# Reading a nanobody interface, mutation by mutation

The target is a carrier domain-containing protein from Opitutae, possibly just one domain of it.

Target sequence: MPSKQEIETLVLETVSLLAKDFEIPTLETPNSDSLLFGPEAPLDSMALVNLIADLEDATLEAFGASITLADEKAMSARTSPFKDVQSITAAIAERL

Starting nanobody, numbered sequentially along its chain: QLQLVESGGGLVQAGGSMRLSCAASGSIANHTHGWHRQAPGKQRELVAAIKREITFLDDSVKGRFTISRDNTKNTVYLQMNSLKVEDTAVYYCARHQYEGGKIYKYWGQGTQVTVSS

Co-folded model of the target and the binder:
């Protein structure tokens, strides 16, 4: 079982790569508090669905786990788990 | 060379339903697609996005719109239910195509949706 810190490292690396590809400078060197999606956050929905796909792929590669990050629980939540790095890290951890 | 062609727009009464189609001239399987809309005098806004089985809907349409795809027909759909006058806009299909560490962005010509009260 990966630690929360190992999961966060994976999230940070994935966000950084996506930010370079999507030319989003504010996310090229993200941290635990970086906003991802939502009001004043830098990702639009096109970038978000790509990030989710990349995280599912990365989780399978790094931890051998096939998770569904954008499931019914995540999509029905009152507060989006895609808001920031910490929230996505927690959502991944919950599904491992 | 890639072409995206929207269809299905038109006039509909408030409360009604309509389905938009975005036919791509090539495979949609590993590319990010979305629907944007632009009302008169407003900026274009993203309404929905899809990649593989991952979907997202803007809060303004959540619960009313559904985005889906059919890979065998290379087509992305936007099902619009419970339409409101505020949904009146030109709807554009968009695609982000990833090649060689760069993203190419493609747009369709747009299809008009008019919701009358």
């Amino acid at each position: 079982m990966p630690s929360k810190q190992e999961i966060e490292t994976l999230v940070l690396e994935t966000v950084s790569l996506l930010a370079k590809d999507f030319e989003i400078p504010t996310l090229e060197t993200p941290n635990s508090d970086s906003l991802l999606f939502g009001p004043e956050a830098p990702l639009d929905s096109m970038a978000l669905v790509n990030l989710i796909a990349d995280l599912e792929d990365a989780t399978l590669e790094a931890f051998g786990a096939s998770i569904t990050l954008a499931d019914e629980k995540a999509m029905s939540a009152r507060t989006s788990p895609f808001k920031d790095v910490q929230s996505i890290t927690a959502a991944i951890a919950e599904r491992l | 060379q890639l072409q995206l062609v929207e269809s299905g727009g038109g006039l509909v009464q408030a409360g009604g339903s309509m389905r938009l189609s975005c036919a791509a001239s090539g495979s949609i399987a590993n590319h990010t697609h979305g629907w944007h809309r632009q009302a008169p005098g407003k900026q274009r806004e993203l309404v929905a996005a899809i990649k593989r089985e991952i979907t997202f809907l803007d809060d303004s349409v959540k619960g009313r719109f559904t985005i889906s795809r059919d890979n065998t027909k290379n087509t992305v759909y936007l099902q619009m239910n419970s339409l409101k006058v505020e949904d009146t806009a030109v709807y554009y299909c968009a695609r982000h195509q990833y090649e060689g560490g760069k993203i190419y962005k493609y747009w369709g010509q747009g299809t008009q949706v008019t919701v009358s009260s």

Every structure and every change in binding described here is a computational prediction, unconfirmed by measurement.

## CDR2 and its CDR1 neighbor

If we introduce p.Arg52Ile and p.Ile54Met together, should we expect the binder to improve? In CDR2, binder Arg52 rests against target Ala53, hydrogen-bonds to its backbone and forms a salt bridge with target Asp57. Binder Ile54 sits on target Val49, Ile52 and Ala53, a nonpolar patch of helix.

No, expect a steep decline. The variant has no reliable bound arrangement, so the starting design remains the reference, meaning the best design so far. Isoleucine cannot keep the salt bridge, and methionine may fit the patch poorly, but this trial cannot separate the two effects.

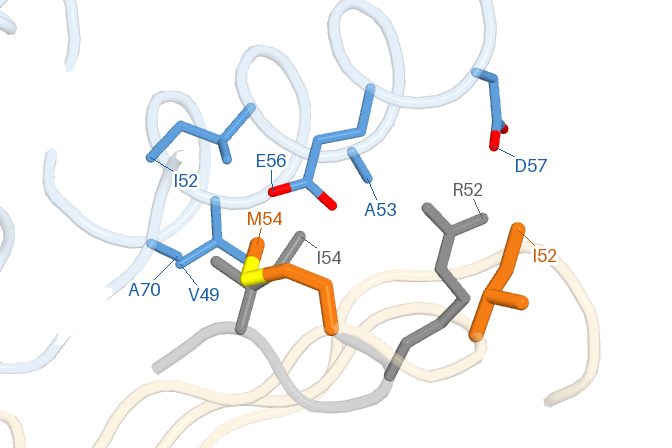
Binder mutations p.Arg52Ile and p.Ile54Met, with old side chains in gray, new ones in orange, and target residues including Val49, Ile52, Ala53 and Asp57 in blue. Dashes in these pictures mark polar contacts in a single prediction; the description keeps to bonds found in a majority of the models.

Does p.Ile54His compromise recognition of the target? This time only the binder isoleucine covering target Val49, Ile52 and Ala53 changes.

Yes, predicted recognition is badly compromised, and no convincing complex emerges. A flat, polar ring is probably a poor substitute for a branched hydrocarbon on this greasy surface.

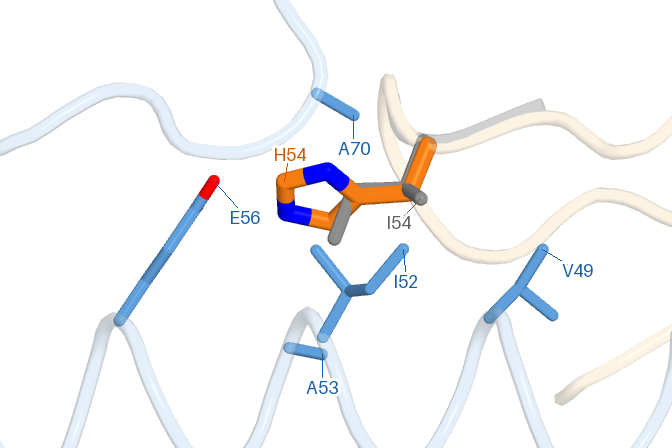
The p.Ile54His variant laid onto the reference pose, beside target Val49, Ile52 and Ala53.

Is the p.His33Leu variant predicted to be the better binder? Binder His33, in CDR1, only grazes target Met46.

No, it is predicted to be far worse and cannot be placed on the target with confidence. So faint a contact does not explain the loss, though the histidine may help shape its own loop.

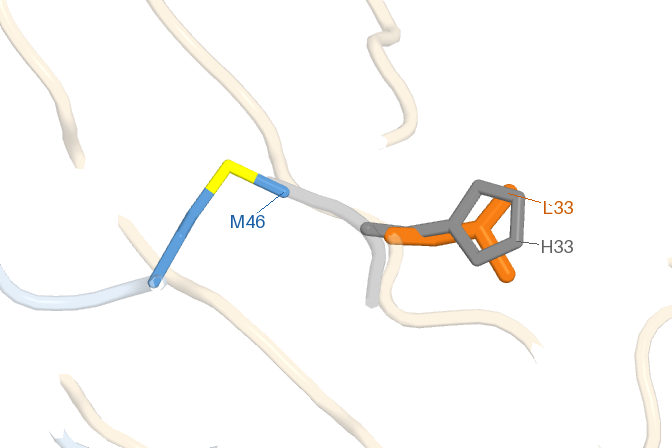
Binder mutation p.His33Leu, shown with target Met46.

Should we expect an improvement from p.Thr55Ile? Back in CDR2, binder Thr55 makes only glancing contact with target Val49 and Met75.

No, expect a large decline, with the binding mode left uncertain. The contacts offer little explanation. Perhaps the loop needs threonine's hydroxyl or lacks room for a larger side chain.

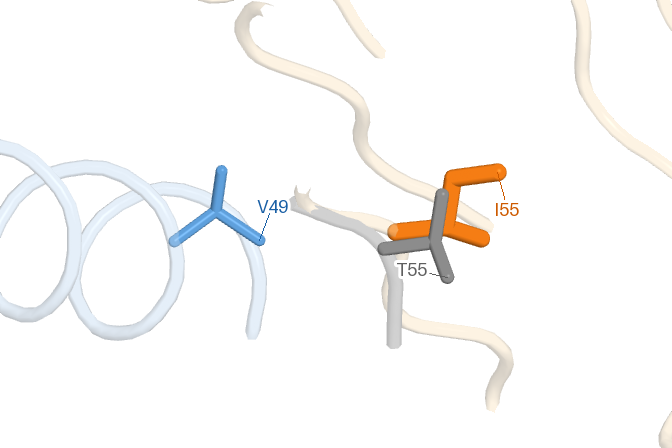
Binder mutation p.Thr55Ile, shown with target Val49.

## The patch around target Phe37

Does p.Phe56Arg compromise recognition? The ring of binder Phe56, in CDR2, lies against target Phe37, Ser45, Leu48 and Met75.

No, predicted recognition improves, and this variant becomes the reference. Arg56 still meets target Phe37, Ser45 and Leu48 but gives up Met75. Its hydrocarbon stem may stand in for part of the ring, although these contacts do not explain why it comes out ahead.

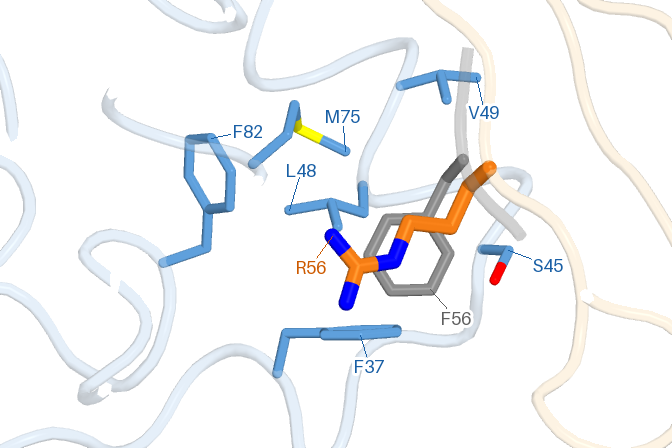
Binder mutation p.Phe56Arg among target Phe37, Ser45, Leu48 and Met75.

Is p.Arg56Trp predicted to make a better binder? It replaces the newly installed arginine that touches target Phe37, Ser45 and Leu48.

No, the prediction is much worse, with no dependable placement on the target. Since the site accommodates both phenylalanine and flexible arginine, tryptophan's rigid double ring may simply be too broad. Arg56 stays in the reference.

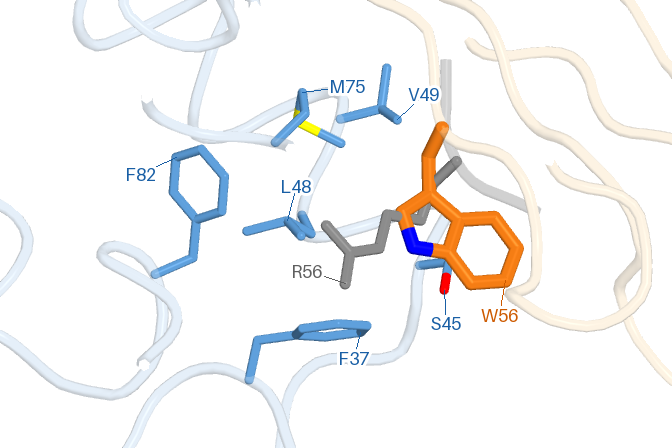
Binder mutation p.Arg56Trp among target Phe37, Ser45, Leu48 and Met75.

## Target Met46 and its helix

If we introduce p.His96Asn, should we expect the binder to improve? Binder His96, in CDR3, leans on target Met46.

Yes, an improvement is expected, and Asn96 joins Arg56 in the reference. The Met46 contact persists while others appear further along the loop. Binder Lys102 meets target Glu23 in a salt bridge, and binder Ile103 forms a backbone-to-backbone hydrogen bond with target Asp21. A smaller side chain at position 96 may let CDR3 settle closer to the target.

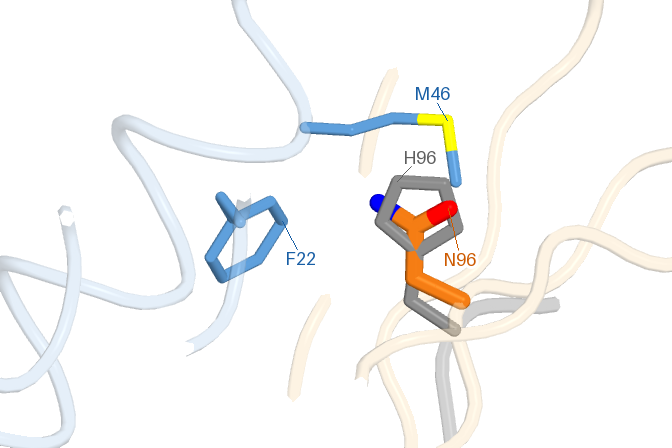
Binder mutation p.His96Asn beside target Phe22 and Met46.

Does p.Thr32Asn compromise recognition? In CDR1, binder Thr32 presses against target Met46 and hydrogen-bonds to target Asn50.

Yes, recognition is predicted to suffer severely, and the modelled complex is unreliable. Asparagine can also make hydrogen bonds, but it holds its polar group further out and lacks threonine's methyl, so it probably fits less well beside the methionine.

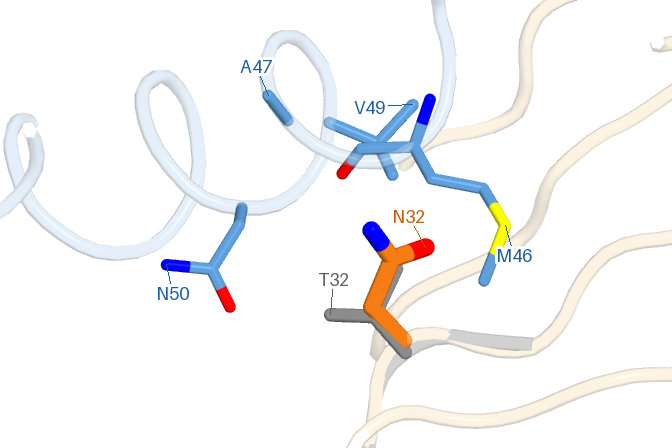
The p.Thr32Asn variant laid onto the reference pose, with target Met46, Val49 and Asn50.

Is a variant carrying p.Ile54Val and p.Lys105Glu predicted to be the better binder? Binder Ile54 covers target Val49, Ile52 and Ala53, while Lys105 in CDR3 brushes target Asp44 and Met46.

No, it is predicted to be far worse. Val54 keeps the same partners, but Glu105 has no consistent contact with the target. Elsewhere, binder Lys51 gains a salt bridge to target Asp54, and binder Arg56 picks up target Leu48. Valine may fill its patch less fully, or target Asp44 may repel the glutamate, and we cannot tell which matters. Added contacts alone do not guarantee a better design.

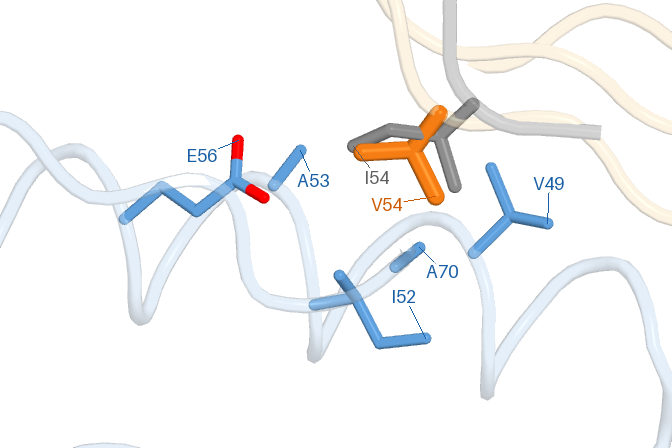
Binder mutation p.Ile54Val beside target Val49, Ile52 and Ala53.

Should we expect p.Gly34Ser to improve the binder? Gly34, in CDR1, comes just within reach of target Met46.

No, expect a sharp decline, with no well-defined complex. That marginal contact says little about the cause. Even a small side chain might crowd the methionine, or the binder's backbone might need glycine's flexibility.

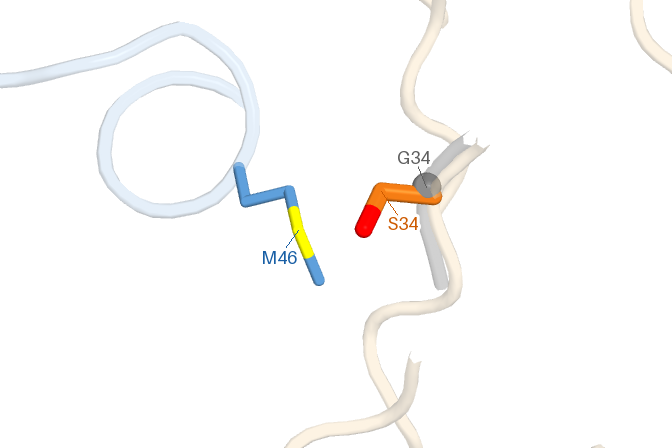
The p.Gly34Ser variant laid onto the reference pose, with target Met46.

## Across CDR2 and CDR3

Does combining p.Arg56Phe with p.Asn96Leu compromise recognition? In the current reference, binder Arg56 lies against target Phe37 and Ser45, and binder Asn96 against target Met46.

No, predicted recognition improves, and both mutations are carried forward. The restored Phe56 adds target Leu48 and Met75 to its contacts, while Leu96 reaches target Phe22 as well as Met46. Leucine plausibly suits the space between these hydrophobic side chains, although this comparison alone cannot divide the credit between the mutations.

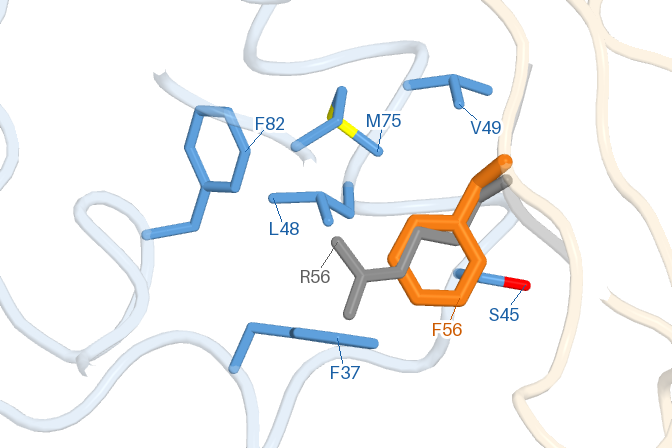
Binder mutation p.Arg56Phe among target Phe37, Ser45, Leu48 and Met75.

Is the variant with p.Ile54Tyr and p.Gly101Arg predicted to bind better? Binder Ile54 still sits on target Val49, Ile52 and Ala53, and Gly101 in CDR3 skims target Asp21.

No, it is predicted to bind far worse, and its position on the target is unresolved. Tyrosine may be too bulky for the helical patch, or arginine may disturb CDR3. Either could account for the result.

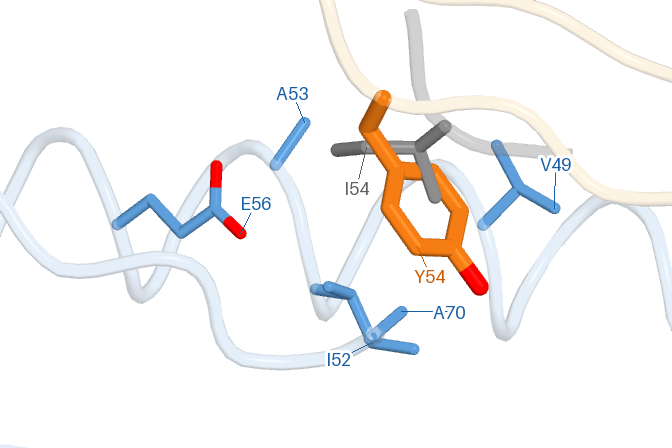
Binder mutation p.Ile54Tyr beside target Val49, Ile52 and Ala53.

If we introduce p.Leu96Ala, should we expect an improvement? Binder Leu96 spans target Phe22 and Met46.

No, expect a major decline, with no trustworthy bound structure. Alanine is probably too short to fill the space. Taken with histidine and asparagine, this suggests that the position prefers a medium-sized side chain and that being nonpolar is not enough.

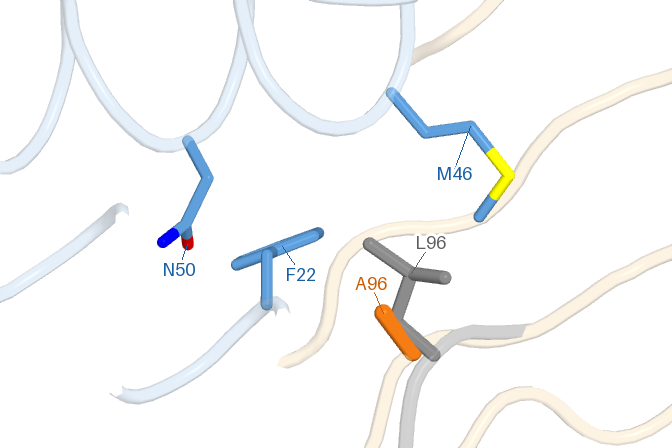
Binder mutation p.Leu96Ala with target Phe22, Met46 and Asn50.

Does p.Leu57Tyr compromise recognition? Binder Leu57, in CDR2, has no lasting contact with the target.

Yes, predicted recognition is worse. Tyr57 does not engage the target either, but the binder's framework residue Leu46 loses its contact with target Asp44. The effect is probably indirect, with the larger ring shifting how the binder sits.

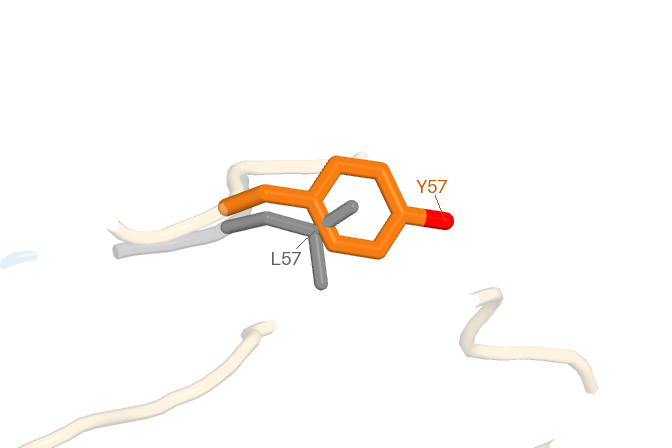
Binder mutation p.Leu57Tyr, with no target residue near enough to be drawn.

## The surfaces around target Val49 and Phe22

Is p.Ile54Met on its own predicted to give a better binder? Earlier it came paired with p.Arg52Ile, but here only the binder side chain facing target Val49, Ile52 and Ala53 changes.

No, the prediction is far worse, and no credible binding mode appears. Methionine is hydrophobic but unbranched and flexible, so the patch seems to favor isoleucine's shape as well as its chemistry. The earlier pair therefore cannot show that binder Arg52 is essential.

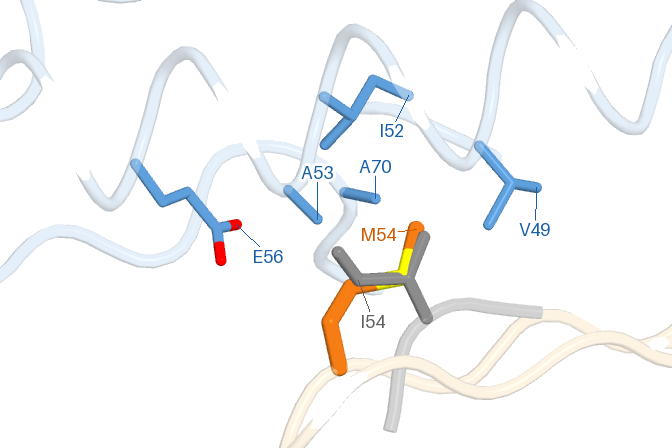
Binder mutation p.Ile54Met beside target Val49, Ile52 and Ala53.

Should we expect p.Thr32Val and p.Ile103Thr together to improve the binder? Thr32 in CDR1 touches target Met46 and hydrogen-bonds to target Asn50. Ile103 in CDR3 rests on target Asp21 and Phe22, with a backbone hydrogen bond to the aspartate.

No, expect no meaningful change, so the reference stays. Val32 loses the hydrogen bond but nestles against target Met46, Val49 and Asn50. Thr103 keeps the backbone bond and the contact with target Phe22, while giving up the packing against Asp21. Both mutations preserve branching close to the backbone, which may be why the pair is tolerated, though a gain could also be masking a loss.

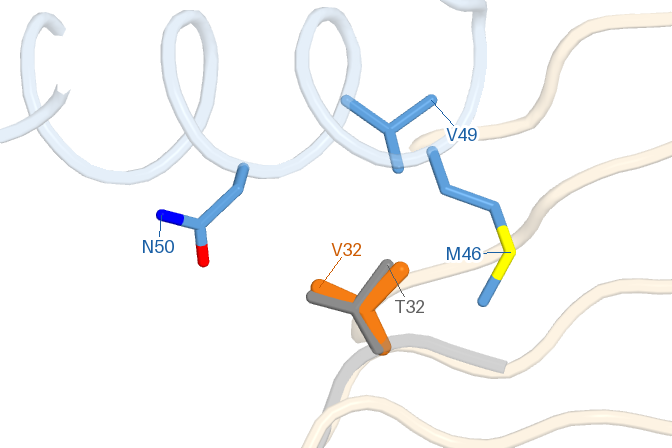
Binder mutation p.Thr32Val with target Met46, Val49 and Asn50.

## The whole interface

The best design overall comes from the trial combining p.Arg56Phe and p.Asn96Leu: QLQLVESGGGLVQAGGSMRLSCAASGSIANHTHGWHRQAPGKQRELVAAIKREITFLDDSVKGRFTISRDNTKNTVYLQMNSLKVEDTAVYYCARLQYEGGKIYKYWGQGTQVTVSS

It is predicted to bind far better than the starting nanobody, with a confidently modelled interface. Because position 56 returns to phenylalanine, the only net mutation is p.His96Leu, which accounts for the gain over the start.

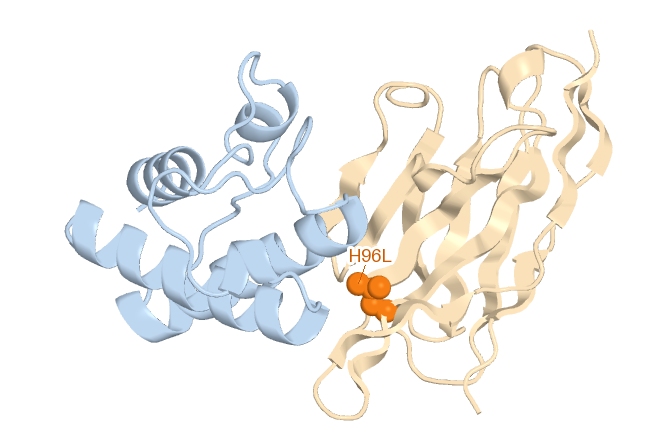
The final complex, with the target in pale blue, the binder in pale orange and the p.His96Leu side chain as orange spheres.

The predictions favor a closely fitted, mostly nonpolar surface around the target helix bearing Met46 and Val49. At binder position 96, they favor a medium-sized side chain, with leucine reaching both target Phe22 and Met46. At position 54, they favor isoleucine: histidine and methionine each fare badly alone, as do valine and tyrosine in paired mutations. Position 56 takes phenylalanine or arginine against target Phe37. Arginine does better alongside His96 but is untested with Leu96. Position 32 appears to suit a small branched residue, either threonine or possibly valine. Binder Leu46, Ala49 and Ala94, none of them varied, complete the packing around target Met46.

Polar contacts border this core. Binder Thr32 and Lys51 hydrogen-bond to target Asn50, and the backbone of binder Ile103 pairs with that of target Asp21. Binder Arg52, Lys102 and Lys105 form salt bridges with target Asp57, Glu23 and Asp44, respectively. Positive charge looks well suited to this acidic rim, although no trial isolates its contribution.

On the binder, the predictions argue against alanine at 96, tryptophan at 56 and asparagine at 32. They also favor keeping His33, Gly34, Thr55 and Leu57, where the replacements tried are costly despite little or no direct contact with the target.